The binder covers a stretch of β-sheet on a DUF2283 domain-containing protein from Halobacteria, along with a helical tyrosine and several neighboring loops. This surface offers backbone for strand pairing, aromatic rings to lean against and scattered charges. All structures and binding outcomes here are computed predictions, not measurements.

Target sequence: MATVTYDAPEGVETVEVDAEKISDSGRVHGVRVQRSGGRYLHLPYSRLYSIETTEQEGKVDYSGP

Starting minibinder, 88 residues: SNEREYLVRIRLRERRSGRLVWFAVRAILSPDGRLKVYVRERGGEREVAVKSLPKEPSAEEIKRAVKEALEAYYPDHEVEVLFLERVN

Predicted structure:
């Protein structure tokens, strides 16, 4: 489980997703987070604070799937 | 502007727990060889270091400077520079 913290219009938001659901965006200079229901969140690096994981959960793959 | 702007993708590993943190920092290289490193925190960006680099630094020299700066700012973490990209 990865914890993604970022700026949103209403303030700082946090979402939790499986780490393999995070990849390079392909649309913006940033990351893509695949959320439930087939929804995608594209976060420019300028809006991204951090992605936190445990070592046991592996690593976030910035190069995409 | 004569400044070069870099986006630098970072992974921190907390030494005691092994917990990982992934983020990006901005690094701004002035024509005079000073590299300023900015971390995005709540409330905006914070300048966390200024490093002196040789004239016309290589990508590896920039990565090393950023790694050193972040190791000083996060002494309880190991720092890995994953990717350096010029954005201007």
């Amino acid at each position: 489980m990865a914890t993604v913290t970022y700026d949103a219009p209403e303030g700082v938001e946090t979402v939790e997703v499986d780490a393999e659901k995070i990849s390079d965006s392909g649309r913006v200079h940033g990351v893509r987070v695949q959320r439930s229901g087939g929804r995608y969140l594209h976060l420019p690096y300028s809006r991204l604070y951090s992605i936190e994981t445990t070592e046991q959960e592996g690593k976030v793959d910035y190069s995409g799937p | 502007s004569n400044e070069r702007e870099y986006l630098v993708r970072i992974r921190l590993r907390e030494r005691r727990s092994g917990r990982l943190v992934w983020f990006a920092v901005r690094a701004i290289l002035s024509p005079d060889g000073r590299l300023k490193v900015y971390v995005r925190e709540r409330g905006g960006e914070r300048e966390v270091a200024v490093k002196s680099l040789p004239k016309e630094p290589s990508a590896e020299e920039i990565k090393r400077a950023v790694k050193e700066a972040l190791e000083a700012y996060y002494p309880d973490h190991e720092v890995e520079v994953l990717f350096l990209e010029r954005v201007n």

The binder's second strand pairs with the target, Leu20 and Trp22 making backbone hydrogen bonds to target Thr53 and Ile51. From the first strand, Arg9 forms a salt bridge with target Asp24 and lies against target Tyr45 and Tyr62.

The first variant puts glutamine in place of Arg40, which pairs with target Asp7 and touches Ser46 and Tyr49, and asparagine in place of Glu85, which hydrogen-bonds to target His29. Following these edits, the binder is predicted to bind far less tightly. No reliable complex emerges, and neither edit can be singled out.

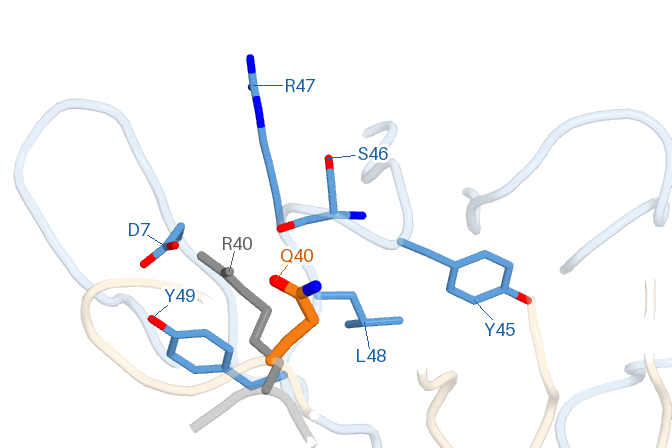
Glutamine (orange) in place of Arg40 (gray), with target residues including Asp7, Ser46 and Tyr49 in blue. In every panel, a dashed line is a polar contact in that particular model; the text goes by what most predictions agree on, which may be fewer bonds.

Next come glutamine in place of Leu7, methionine in place of Arg13, tyrosine in place of Leu20 and leucine in place of Phe23. Leu7 touches target His29 and Tyr45, Arg13 and Leu20 meet target Glu55, and Phe23's backbone bonds to target Tyr62. This variant's predicted grip is far looser. Its placement is too uncertain to reveal why.

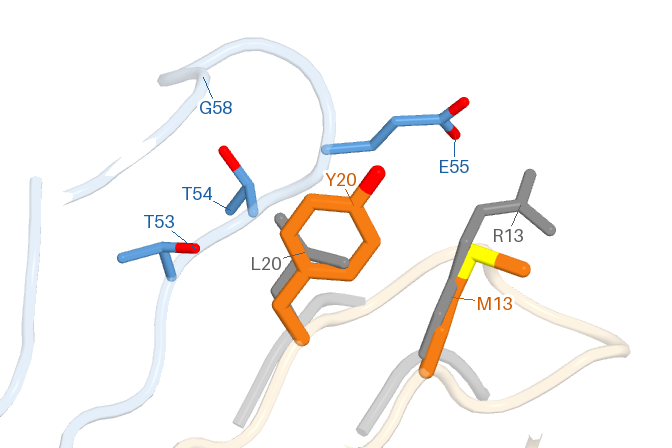
Tyrosine in place of Leu20 and methionine in place of Arg13, near target Thr53 and Glu55.

Another variant has lysine in place of Arg9, asparagine in place of Leu20, tyrosine in place of Phe23 and serine in place of Glu41. Beyond the contacts already described, Glu41 grazes target Tyr49. Modelled with the target, it seems a much weaker binder, with no dependable arrangement to interpret.

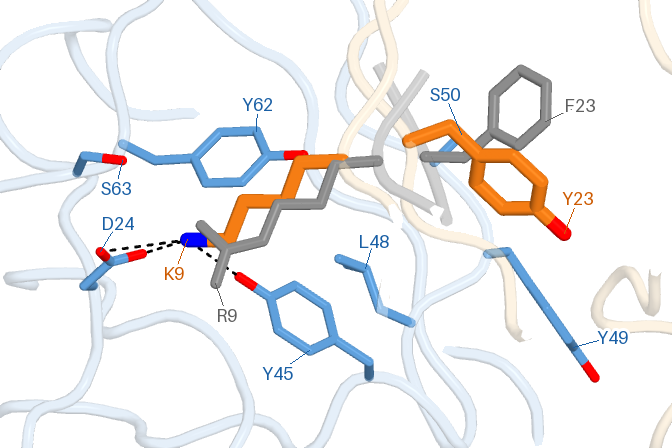
Lysine in place of Arg9 and tyrosine in place of Phe23, near target Asp24, Tyr45 and Tyr62.

Methionine in place of Leu20, tryptophan in place of Phe23, alanine in place of Arg40 and aspartate in place of Glu85 alter residues touching target Glu55, Tyr62, Asp7 and His29, respectively. This binder is computed to bind far more weakly. It cannot be placed reliably, so the cause stays open.

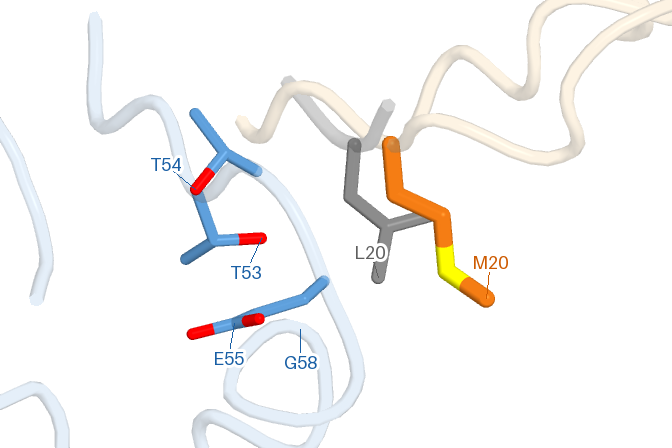
Methionine in place of Leu20, near target Thr53, Thr54 and Glu55.

Asparagine in place of Arg40, the partner of target Asp7, comes with isoleucine in place of Val87, which brushes target His29. The binder is predicted to outperform the starting design, and both edits carry forward. Asn40 hydrogen-bonds to the target backbone at Tyr45 and Leu48, and binder Arg9 gains a bond to the backbone of target Tyr62. A short amide may suit this backbone well, though its effect is not separated from Ile87's.

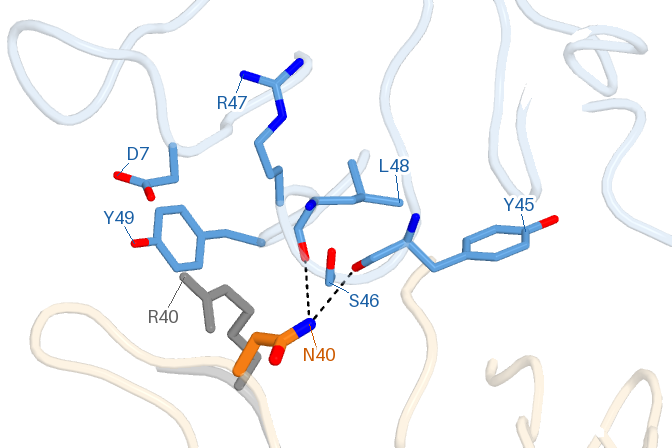
Asparagine in place of Arg40, near target Asp7, Tyr45, Leu48 and Tyr49.

On that background, tyrosine goes in place of Trp22, whose ring lies against target Ile51, Lys59, Val60 and Tyr62 and hydrogen-bonds to Thr53. Following this edit, the binder is expected to bind more tightly, making it the best design so far. Tyr22 preserves the strand pairing and hydrogen-bonds to the backbone of target Val60, while binder Leu20 settles against target Thr53. The smaller ring probably fits better while offering its hydroxyl to the loop.

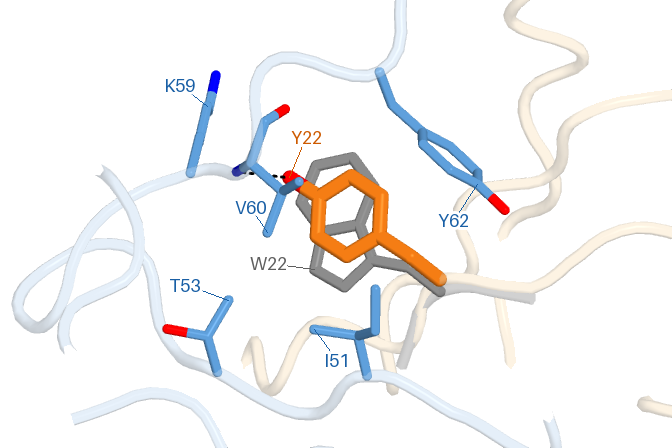
Tyrosine in place of Trp22, among target Ile51, Thr53, Val60 and Tyr62.

Phenylalanine in place of Lys51 changes a residue on the binder's fourth strand that has no lasting target contact. The modelled grip is far looser than that of the best design so far. Phe51 has no steady partner either, so the contacts do not explain the loss.

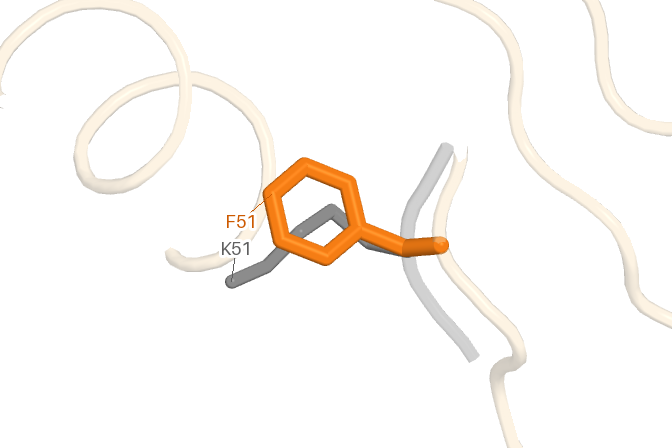
Phenylalanine in place of Lys51, with no target residue near enough to draw.

Aspartate in place of Arg11, which sits near the like-charged target Lys59, accompanies lysine in place of Arg13, which pairs with target Glu55. In the modelled complex, this seems a weaker binder. Lys13 keeps the salt bridge, but Asp11 hardly reaches Lys59. Binder Arg9 loses its bond to target Tyr45 and its contact with Tyr62, and binder Tyr22 trades packing against target Val60 for Tyr45. That rearrangement may outweigh any relief of repulsion.

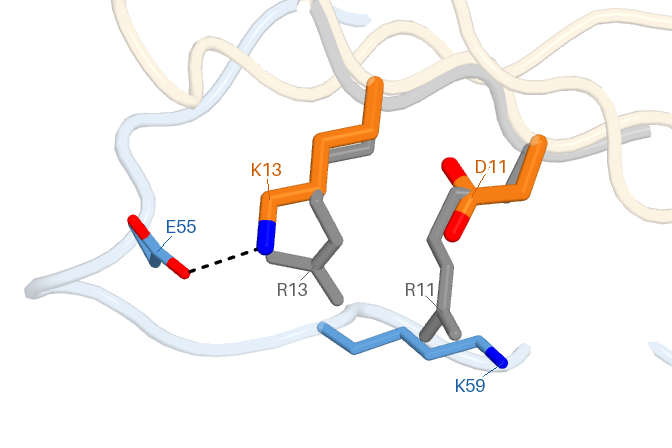
Lysine in place of Arg13 and aspartate in place of Arg11, near target Glu55 and Lys59.

Valine in place of Ala24 enlarges a side chain resting on target Tyr45. This binder is computed to bind much more weakly than the best design so far. Val24 also reaches target Tyr62, and binder Phe83 meets target Ser63, but binder Leu7 and Asn40 lose their packing against target Tyr45 and Ser46. The branched side chain probably wedges apart closely fitted surfaces.

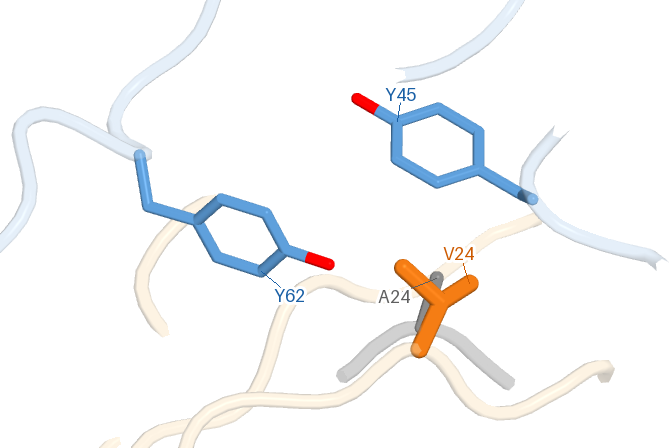
Valine in place of Ala24, beside target Tyr45 and Tyr62.

The next variant combines phenylalanine in place of both Arg13 and Tyr22, tryptophan in place of Phe23 and arginine in place of Glu85. The old residues make polar contacts with target Glu55, Val60, Tyr62 and His29, respectively. It is predicted to fall far short of the best design so far. Without a trustworthy complex, the loss cannot be apportioned.

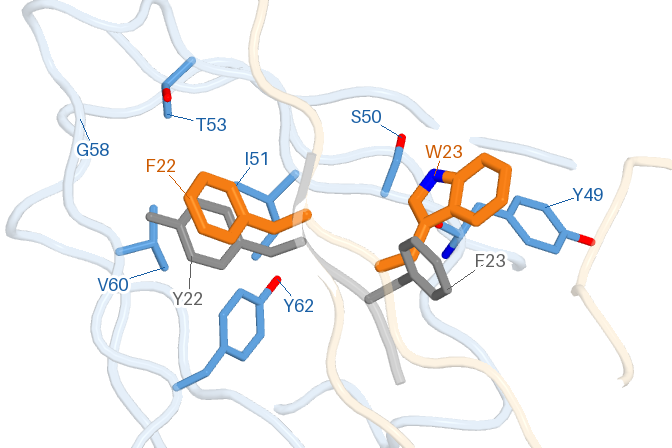
Phenylalanine in place of Tyr22 and tryptophan in place of Phe23, near target Ile51, Val60 and Tyr62.

Phenylalanine in place of Glu41 changes a loop residue that skims target Tyr49. Following this edit, the binder is expected to bind less tightly. The new ring also only skims Tyr49, while binder Arg42 loses its packing there, which may account for the decline.

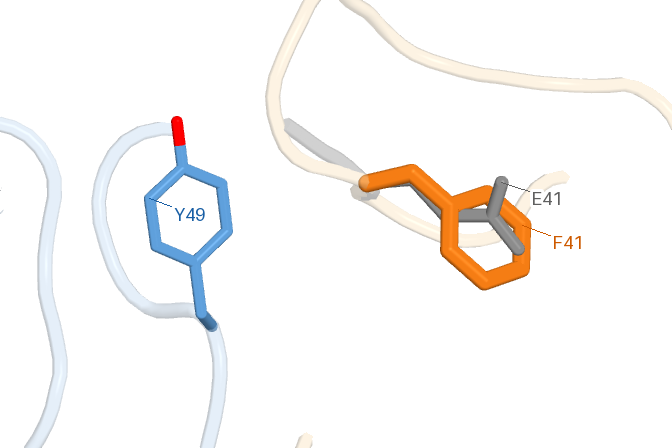
Phenylalanine in place of Glu41, near target Tyr49.

Arginine in place of Glu85 now comes alone, reversing the charge of the residue bonded to target His29. The predicted grip is far looser than before. Arg85 still hydrogen-bonds to the histidine and lies against it, so lost contacts are not the explanation. Possibly this site prefers a negative partner.

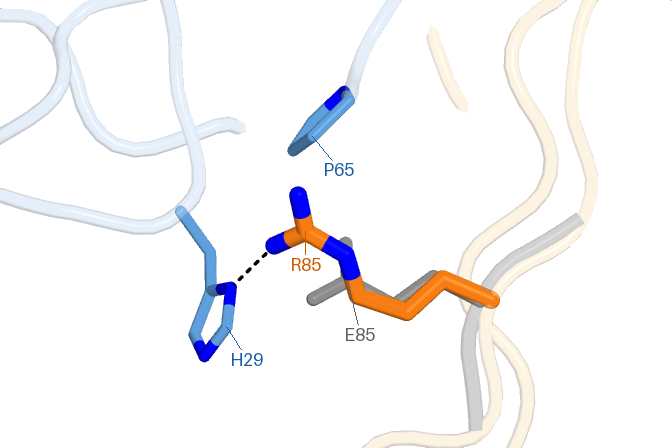
Arginine in place of Glu85, near target His29 and Pro65.

Isoleucine goes in place of each of Leu7, Val21 and Arg42, with proline in place of Asn40. Leu7 touches target His29 and Tyr45, Val21 target Glu52, Arg42 target Val12 and Tyr49, and Asn40 target Tyr45 and Ser46. The binder is predicted to outperform the best design so far, and all these edits carry forward. The isoleucines keep their predecessors' partners, while Pro40 gives up a hydrogen bond and rests on target Tyr49, which now bonds to the backbone of binder Gly43. Binder Phe83 and Glu85 gain packing against target Ser63 and His29, although Arg9 loses its bond to the target backbone. Proline may steady the adjoining loop against Tyr49, but no edit is tested alone.

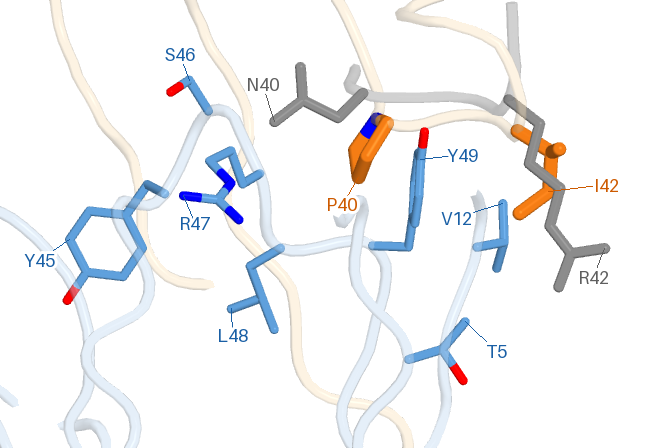
Proline in place of Asn40 and isoleucine in place of Arg42, near target Val12, Tyr45 and Tyr49.

Valine in place of Glu85 puts a short hydrocarbon where the carboxylate meets target His29. Modelled in complex, this seems a much weaker binder. Val85 scarcely reaches the histidine, although binder Ile87 now leans on it, and binder Phe23 loses its backbone bond to target Tyr62. Together with the arginine result, this suggests that both charge and hydrogen bonding matter here.

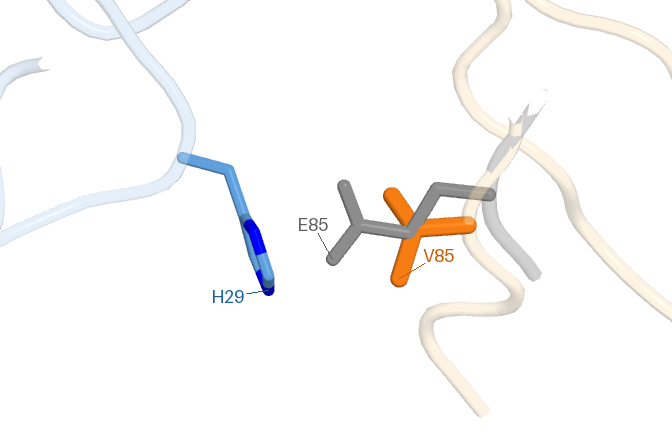
Valine in place of Glu85, beside target His29.

Arginine in place of Leu20 changes a side chain lying along target Thr53, Thr54 and Glu55. This binder is computed to bind far more weakly. The backbone pairing survives, but the packing disappears and no salt bridge to Glu55 forms. Leucine's nonpolar fit is apparently worth more than a nearby opposite charge.

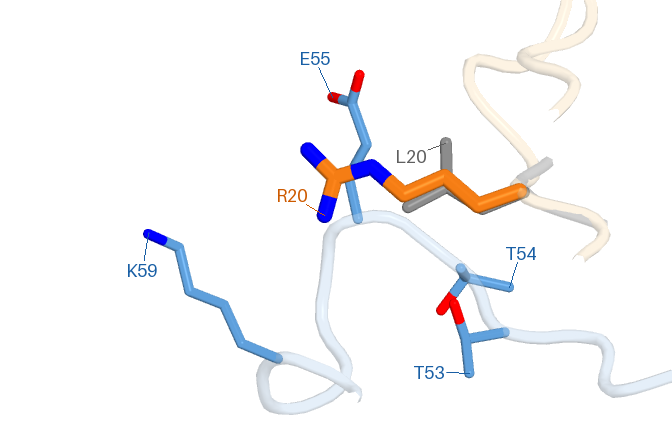
Arginine in place of Leu20, near target Thr53, Thr54, Glu55 and Lys59.

Lysine in place of Leu20 comes with methionine in place of Leu82, isoleucine in place of Phe83 and leucine in place of Glu85. The old residues cover target Thr53 to Glu55, Tyr62, Ser63 to Pro65, and His29, respectively. The binder is predicted to underperform the best design so far by a wide margin. No convincing complex forms in the model; the single edits at binder positions 20 and 85 make those plausible suspects.

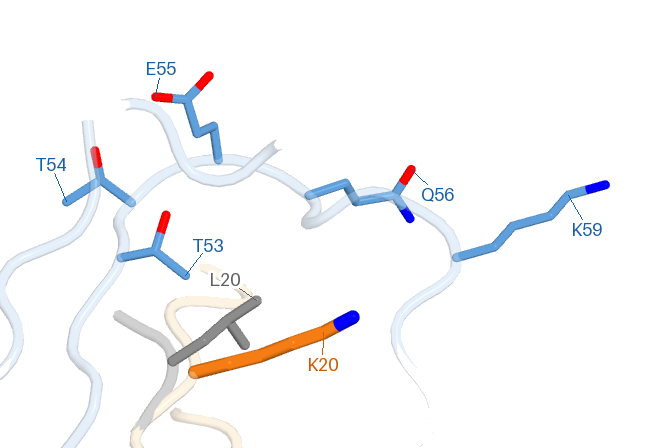
Lysine in place of Leu20, near target Thr53, Glu55 and Lys59.

Lysine in place of Arg9, which engages target Asp24, Tyr45 and Tyr62, is paired with valine in place of Ile10, which brushes target Tyr62. Following these edits, the binder is expected to bind far less tightly. Lys9 keeps arginine's contacts and adds a bond to the backbone of target Gly64, while Val10 remains marginal. The contacts do not explain the result, and either edit could be responsible.

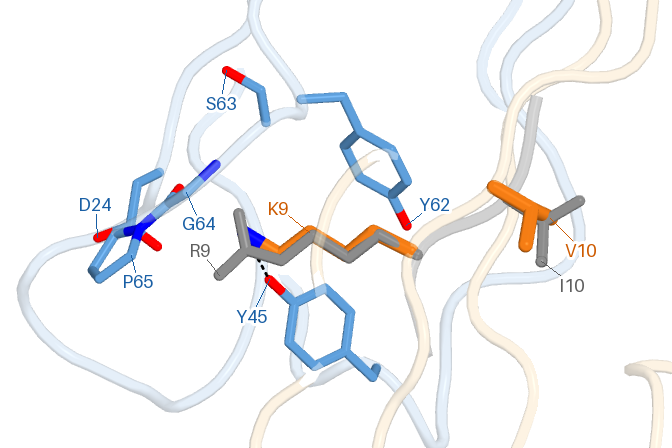
Lysine in place of Arg9 and valine in place of Ile10, near target Asp24, Tyr45, Tyr62 and Gly64.

The best design overall carries Ile7, Ile21, Tyr22, Pro40, Ile42 and Ile87. Its interface is confidently modelled, and its predicted binding is far better than the starting design's.

Final sequence: SNEREYIVRIRLRERRSGRLIYFAVRAILSPDGRLKVYVPEIGGEREVAVKSLPKEPSAEEIKRAVKEALEAYYPDHEVEVLFLERIN

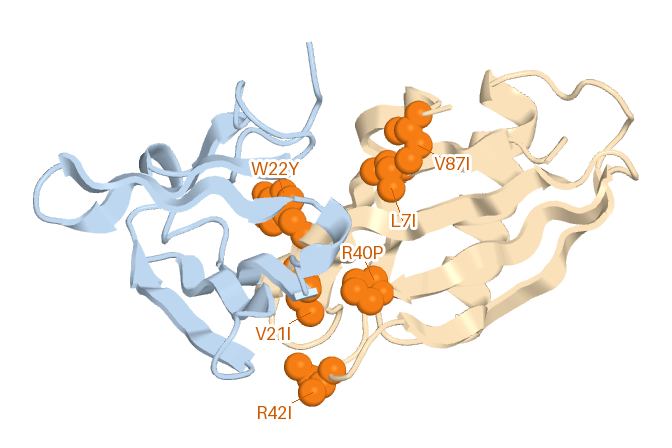
The final complex, with the target pale blue, the binder pale orange and side chains that differ from the start as orange spheres.

The predictions favor a binder strand paired with target Ile51 and Thr53, carrying leucine at position 20 for nonpolar packing, tyrosine at 22 to reach the backbone of target Val60, and a small alanine at 24 against target Tyr45. Around it, they favor glutamate at binder position 85 facing target His29 and, on evidence from combined edits only, arginines at 9 and 13 facing target Asp24 and Glu55. Proline at 40 and isoleucine at 42 suit the target's Tyr49 and Val12 patch as part of a group of edits, and the salt bridge to target Asp7 appears dispensable. On the binder, the predictions disfavor arginine at 20, added bulk at 24, loss of the carboxylate at 85, and phenylalanine at 41 or 51, where it finds little or nothing of the target to touch.